Designing a minibinder for a bacterial thiazole synthesis protein

The target is a bacterial 4-methyl-5(beta-hydroxyethyl)-thiazole monophosphate synthesis protein.

Target sequence: MSKKVLIPLAQGFEEAEFIGIADVLKRAKELNPDLEVVIASLNSELLVKGANSISIKADCSIEDVDIENLDAIALAGGFEGMMNLKNSNVILNIIKQLHSKNKIVAAICASPIVLNEAGVLEGEFACYPSCEVGLNGNRVNKAVVVNKNVITSAGPATAILFGLELAKKLCGDEIYQKLYEGMLLPLTK

Starting binder: MSERVEELLREFERELRRYMSRRDAEQLIKYLRSLAEEAKSFEEFRETAEEIVEKLIEALEELRQ

This is the structural model for those sequences.
């Protein structure tokens, strides 16, 4: 069964976190061709500059994404990137619609703030320390937290683990294990 | 309000740089500045920003263990 994941790309995104999501999911697609990964900019400009001045070209603008066929949204962090995501009604509405359908909504680093703005954050979650101030729920000191359909992670160094958890939810345990081993995660313990 | 906000942000940036790179501190300061724009008063902003900076430093010190 096909699965479609949206990765928004906002001015000021955290590059390591974006790559941790996108690289892992693209590897998962190689093993499960029914997985579709869509990288979308927030406006008409497809070349998006990250927080550390590394630019990535999106596949399309968010305005061109078929929202009805999404199975997940995954938000990279970066404080500026997070603020741009939080201020996008399109992004907030996508999060709300996916959550209402029990589809995956995911955010790393500062971007759980965006999930909270959309009203979908509750219970335990991970985030970059201090980003939990004013948010609903409880920050826990873990690399990745799964709470029903909400997946959260802490920051740049946990980004590959975050991507792997997404791959697990979308493609299953066998693909997760192949990626975990093939990307040498056991050596990082 | 703008001048008081910027003075406080410079103070926070100096403290944060004891724990992180200049670039990382600048990114957090951008976020704090956005909170000041949304706050109803300087006091509301100050209280929230102080909590954020304090929690971050505490978390970083705890992780060193």
């Amino acid at each position: 069964m096909s699965k479609k994941v949206l990765i928004p790309l906002a001015q000021g995104f955290e590059e390591a976190e974006f790559i941790g999501i996108a690289d892992v999911l693209k590897r998962a697609k190689e093993l499960n061709p029914d997985l579709e990964v869509v990288i979308a900019s927030l406006n008409s400009e497809l070349l998006v500059k990250g927080a550390n001045s590394i630019s990535i070209k999106a596949d399309c603008s968010i305005e061109d994404v078929d929202i009805e066929n999404l199975d997940a949204i995954a938000l990279a962090g970066g404080f500026e990137g997070m603020m741009n995501l939080k201020n996008s009604n399109v992004i907030l509405n996508i999060i709300k619609q996916l959550h209402s359908k029990n589809k995956i909504v995911a955010a790393i680093c500062a971007s759980p703030i965006v999930l909270n703005e959309a009203g979908v954050l509750e219970g335990e979650f991970a985030c970059y320390p201090s980003c939990e101030v004013g948010l609903n729920g409880n920050r826990v000191n873990k690399a990745v937290v799964v709470n029903k359909n909400v997946i959260t992670s802490a920051g740049p160094a946990t980004a590959i683990l975050f991507g792997l958890e997404l791959a697990k939810k979308l493609c299953g345990d066998e693909i997760y294990q192949k990626l975990y081993e093939g990307m040498l995660l056991p050596l990082t313990k | 309000m703008s001048e008081r906000v910027e003075e406080l942000l410079r103070e926070f940036e100096r403290e944060l740089r004891r724990y992180m790179s200049r670039r990382d501190a600048e990114q957090l300061i951008k976020y704090l500045r956005s909170l000041a724009e949304e706050a109803k008063s300087f006091e509301e902003f100050r209280e929230t920003a102080e909590e954020i900076v304090e929690k971050l430093i505490e978390a970083l010190e705890e992780l060193r263990q």

All structures and binding effects here are computed predictions, not experimental measurements.

1. In this binder, L56W together with L63Q is predicted to reduce binding sharply. In helix 3, Leu56 rests against the target's Tyr128 and Pro129, while Leu63 grazes target Asn141. The candidate has no reliable docking position. Tryptophan may be too bulky, but the two effects cannot be separated here. The starting design remains the running best.

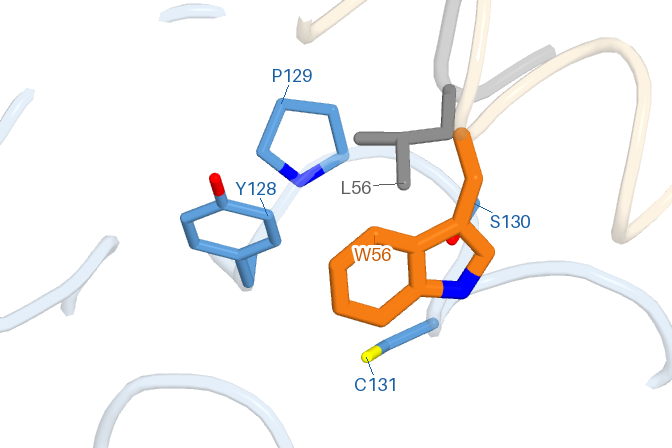
L56W beside target Tyr128, Pro129, Ser130 and Cys131, with the old side chain gray, the new one orange and target residues blue. Here and below, any dashes link polar atoms that lie close in one sampled model; the description keeps to bonds found in a majority of the models.

2. By the model's reckoning, the R23N and Y31E candidate binds far more weakly than the running best. In helix 2, Arg23 hydrogen-bonds to target Asn52, and Tyr31 lies against target Phe79, Met82, Met83 and Ile113. The model cannot place the candidate with confidence. A charge on that hydrophobic patch is plausibly costly, though either substitution could contribute. Neither is kept.

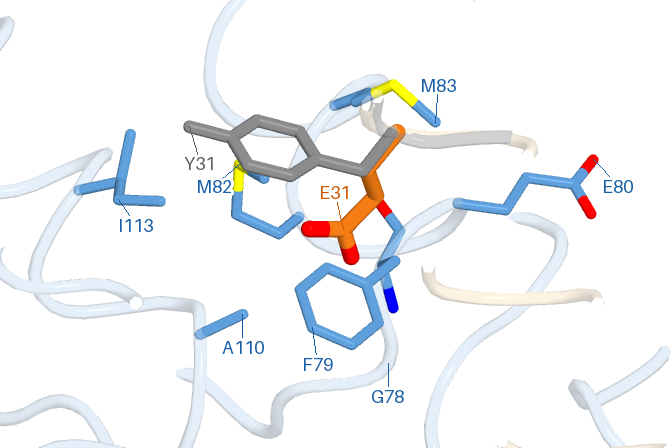
Y31E, laid onto the earlier design's pose, with target residues including Phe79, Met82, Met83 and Ile113.

3. Once S21T is in the sequence, predicted affinity is higher. Neither serine nor threonine at this binder loop position touches the target consistently, so the contacts do not explain the gain. S21T joins the running best.

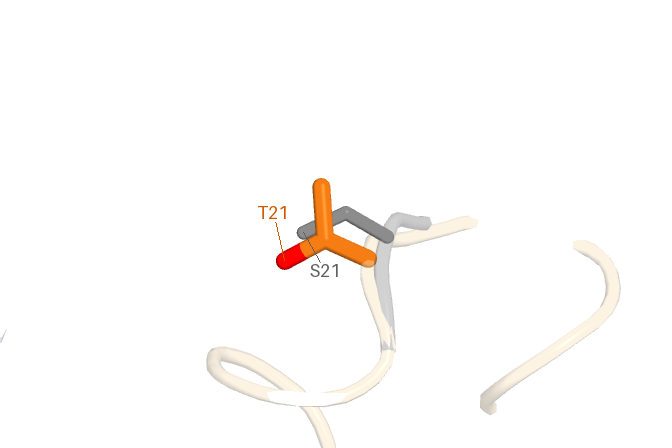
S21T, with no target residue close enough to draw.

4. Predicted binding with L28M holds about level. Leucine and methionine both sit against target Phe79 from helix 2, suggesting that either medium-sized hydrophobic side chain suits the ring. Leu28 stays.

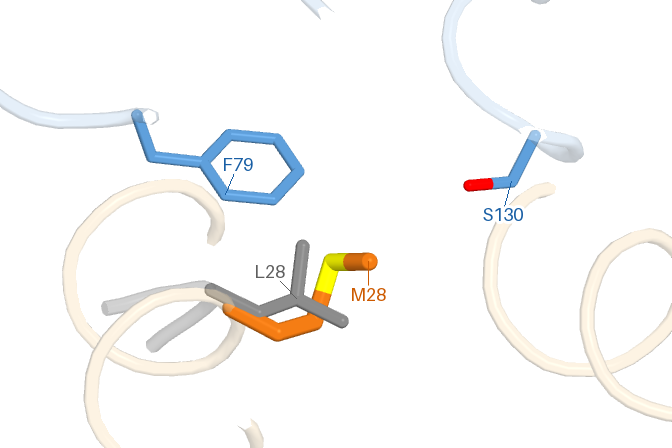
L28M with target Phe79 and Ser130.

5. Let's talk about R10E. It makes little difference to predicted binding. This helix 1 position has no lasting target contact with either side chain, which probably explains why reversing its charge is tolerated. Arg10 stays.

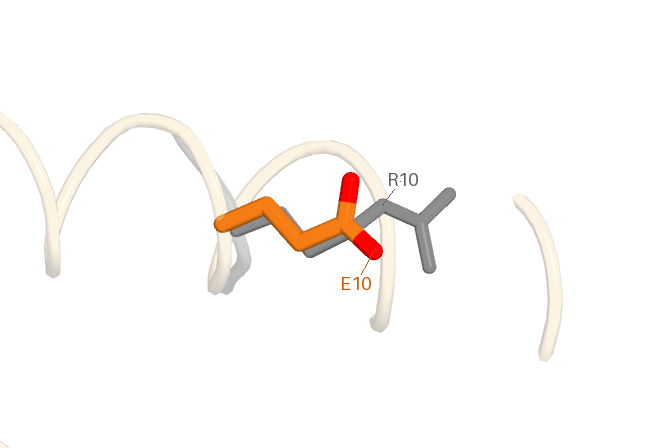
R10E, with no target residue within drawing range.

6. In this binder, L28A with K55Q greatly reduces modelled binding. Alanine at 28 scarcely reaches target Phe79. In helix 3, Lys55 of the running best touches target Ser130 and forms a salt bridge with target Glu132. Neutral glutamine contacts Ser130 and Val133 but cannot supply that bridge. Either loss could matter, and both substitutions are dropped.

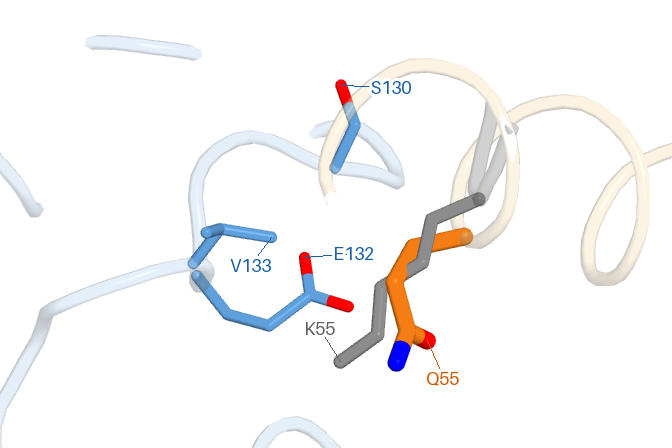
K55Q with target Ser130, Glu132 and Val133.

7. By the model's reckoning, the E51K candidate is about as good a binder as the running best. Both side chains lean on target Val133 from helix 3. The contact probably uses their hydrocarbon stems, leaving the terminal charge unimportant. Glu51 stays.

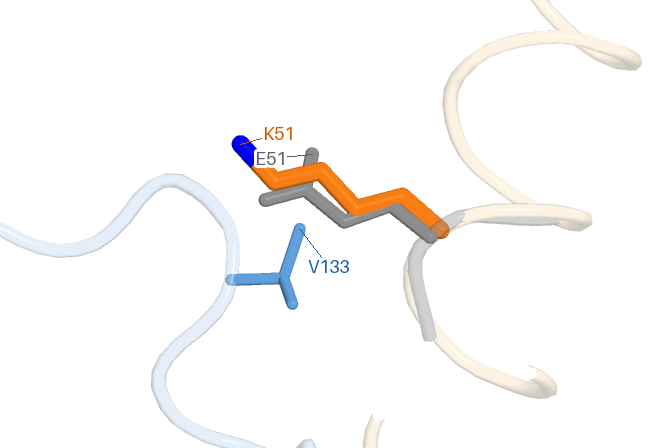
E51K with target Val133.

8. Once K30R is in the sequence, expected affinity is essentially unchanged. Arginine preserves the salt bridge from helix 2 to target Glu80, while giving up lysine's contact with target Met83. Either positive side chain appears to serve, and Lys30 stays.

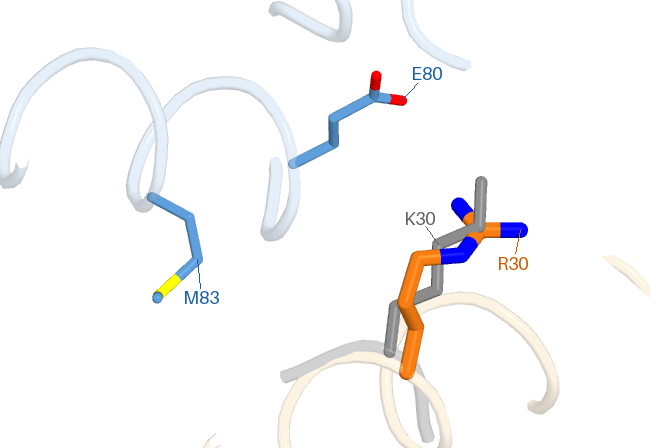
K30R with target Glu80 and Met83.

9. Predicted binding with R23V improves. Arg23 in the running best lies against target Asn52, whereas valine only brushes Ala51 and Asn52. Meanwhile, binder Gln27 gains contact with target Ala51 and a hydrogen bond to target Glu80. Removing the long arginine may let this part of helix 2 settle more closely. R23V is carried forward.

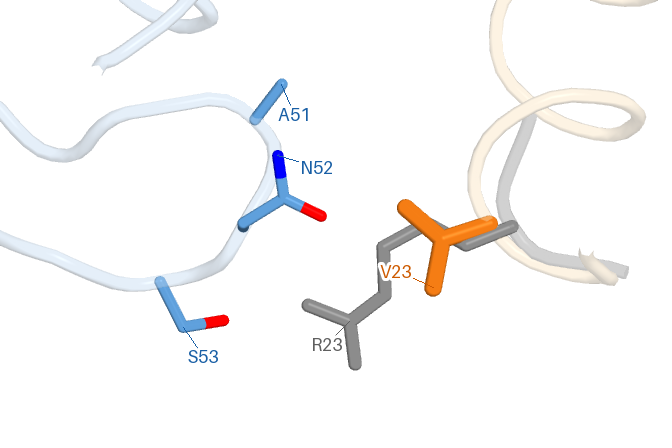
R23V with target Ala51, Asn52 and Ser53.

10. Let's talk about T48V. It leaves modelled binding about the same. Threonine and valine are similar in shape, and both only skim target Val133 from helix 3, so replacing a hydroxyl with a methyl probably offers little. Thr48 stays.

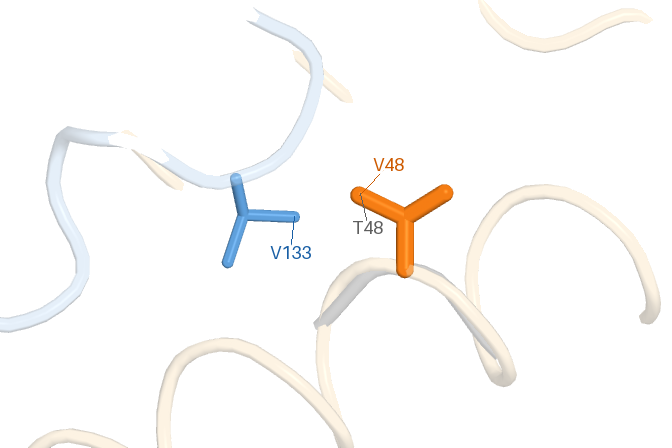
T48V with target Val133.

11. In this binder, L56W alone is predicted to reduce binding severely. Tryptophan retains leucine's contacts with target Tyr128 and Pro129, adds a hydrogen bond to Tyr128 and reaches Ser130. However, binder Gln27 loses its contact with target Ala51 and its hydrogen bond to Glu80. The large ring may shift the binder, so that local gains cost contacts elsewhere. Leu56 stays.

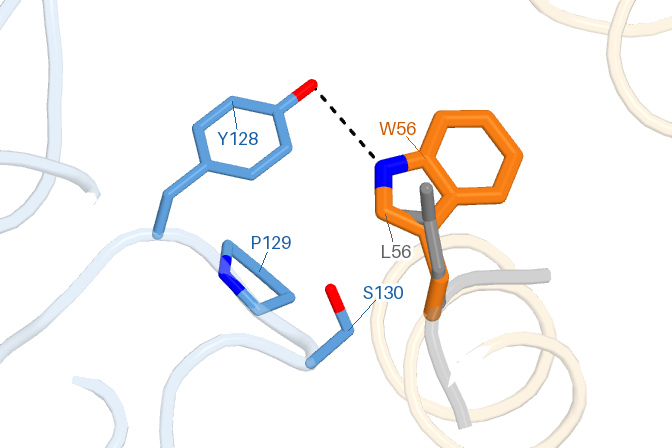
L56W with target Tyr128, Pro129 and Ser130.

12. By the model's reckoning, the S34I candidate is a weaker binder than the running best. Isoleucine in helix 2 presses against target Met83, which serine hardly touches. Yet binder Gln27 loses target Ala51, Lys30 loses its salt bridge to Glu80, and Tyr31 loses Ile113. The branched side chain may wedge the helix away. Ser34 stays.

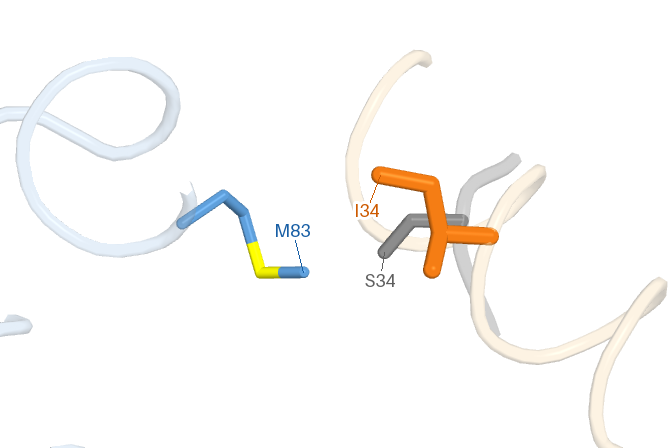
S34I with target Met83.

13. Once Y31V is in the sequence, predicted affinity is much lower. Valine still meets target Phe79 and Met83 but no longer reaches Met82 or Ile113. Binder Gln27 loses target Ala51, and the salt bridges from binder Lys30 to Glu80 and binder Glu38 to Lys86 disappear. Hydrophobicity alone seems insufficient: the tyrosine's reach probably anchors helix 2. Tyr31 stays.

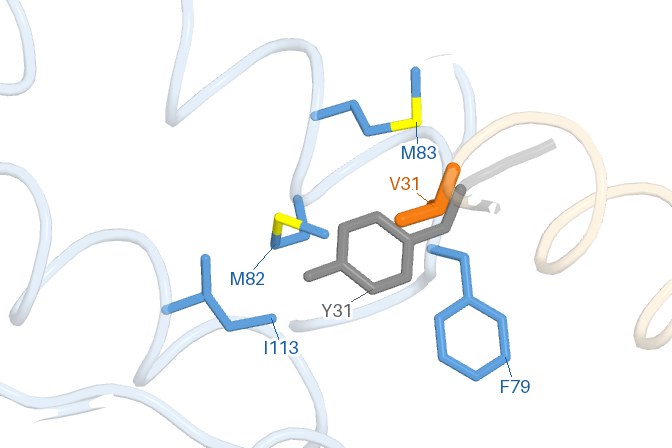
Y31V with target Phe79, Met82, Met83 and Ile113.

14. Predicted binding with L28G and L60A worsens greatly. Glycine leaves only faint contact with target Phe79, and alanine in helix 3 gives up Leu60's light touch on target Tyr128. Binder Gln27 also loses target Ala51 and a hydrogen bond to the Glu80 backbone, while Leu56 loses Pro129. Reduced packing and glycine's tendency to loosen helices are plausible causes, but neither substitution is tested alone. Both are dropped.

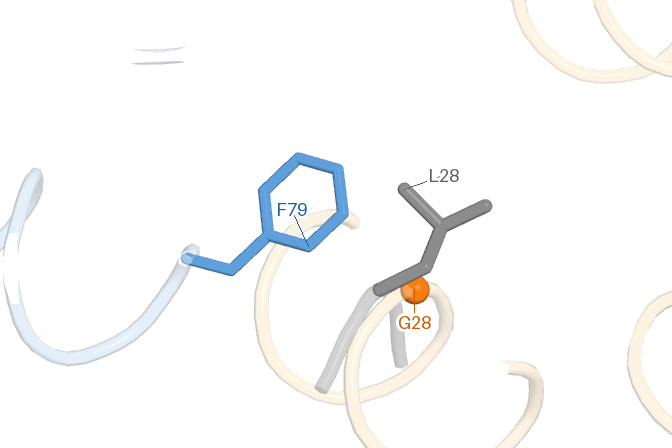
L28G with target Phe79.

15. Let's talk about A59Y and L60F. Together they help predicted binding. In helix 3, Tyr59 keeps alanine's contact with target Pro129 and extends to target Asn141, adding packing and a hydrogen bond. Phe60, like leucine, only grazes target Tyr128. The contacts point toward tyrosine, but the gain can be credited only to the pair. Both join the running best.

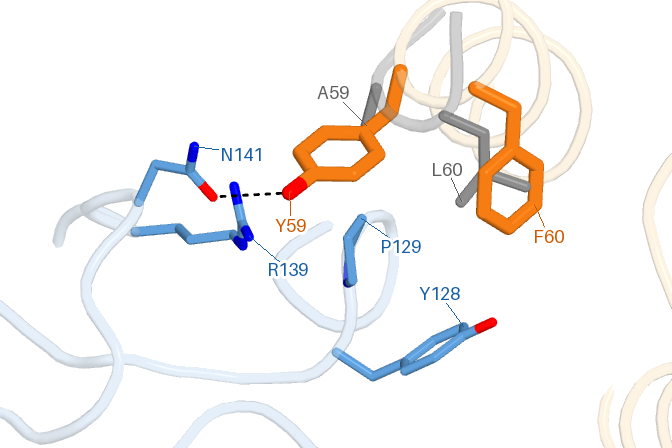
A59Y and L60F with target Tyr128, Pro129, Arg139 and Asn141.

16. In this binder, E38W sharply reduces modelled binding. Glu38 in helix 2 forms a salt bridge with target Lys86, and with tryptophan there the model finds no dependable binding position. Loss of the negative charge, added bulk or both may be responsible. Glu38 stays.

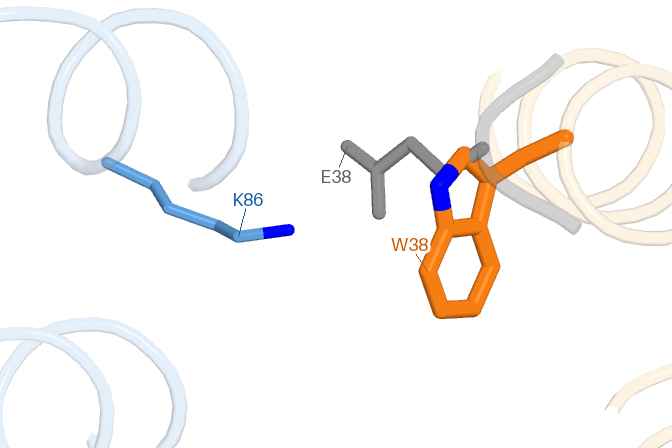
E38W, laid onto the earlier design's pose, with target Lys86.

17. By the model's reckoning, the L56R candidate is a far weaker binder than the running best. Arginine still touches target Tyr128 and trades packing against Pro129 for hydrogen bonds to the Pro129 backbone and to Ser130. Binder Gln27 loses its hydrogen bond to target Glu80, and Tyr59 loses its hold on Asn141. As with tryptophan, a larger side chain seems to disturb the wider fit. Leu56 stays.

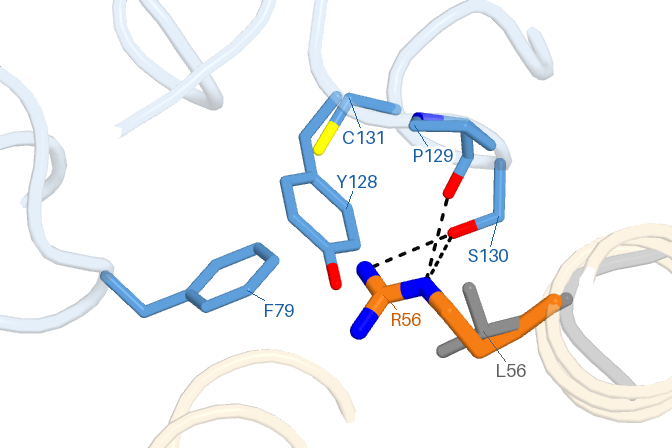
L56R with target Phe79, Tyr128, Pro129, Ser130 and Cys131.

The best design overall is candidate 15, carrying S21T, R23V, A59Y and L60F. It is predicted to bind far better than the starting design, with a confidently modelled interface.

Final binder: MSERVEELLREFERELRRYMTRVDAEQLIKYLRSLAEEAKSFEEFRETAEEIVEKLIEYFEELRQ

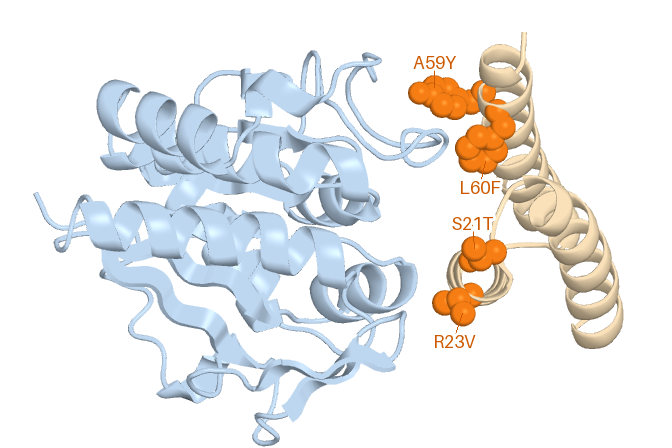
The final complex, with the target pale blue, the binder pale orange and side chains that differ from the start as orange spheres.

For this target, the predictions favor a large aromatic on helix 2, Tyr31, spanning target Phe79, Met82, Met83 and Ile113, with leucine or methionine at binder position 28 against Phe79. Polar contacts surround them: binder Gln27 hydrogen-bonds to target Phe79's backbone and to Glu80, a positive residue at 30 pairs with Glu80, and Glu38 pairs with target Lys86. Valine is preferred to arginine at binder position 23, and threonine to serine at 21.

On helix 3, the predictions favor a compact leucine at 56 against target Tyr128 and Pro129, and Tyr59 reaching target Asn141, accompanied by Phe60. Binder Lys55 pairs with target Glu132, while Ile52 and either glutamate or lysine at 51 cover target Val133.

The models advise against enlarging binder position 56, placing isoleucine at 34 or tryptophan at 38, and shrinking Tyr31. Shrinking Leu28 also looks risky, though it is tested only alongside other substitutions. A new local contact appears worthwhile only when the rest of the interface stays intact.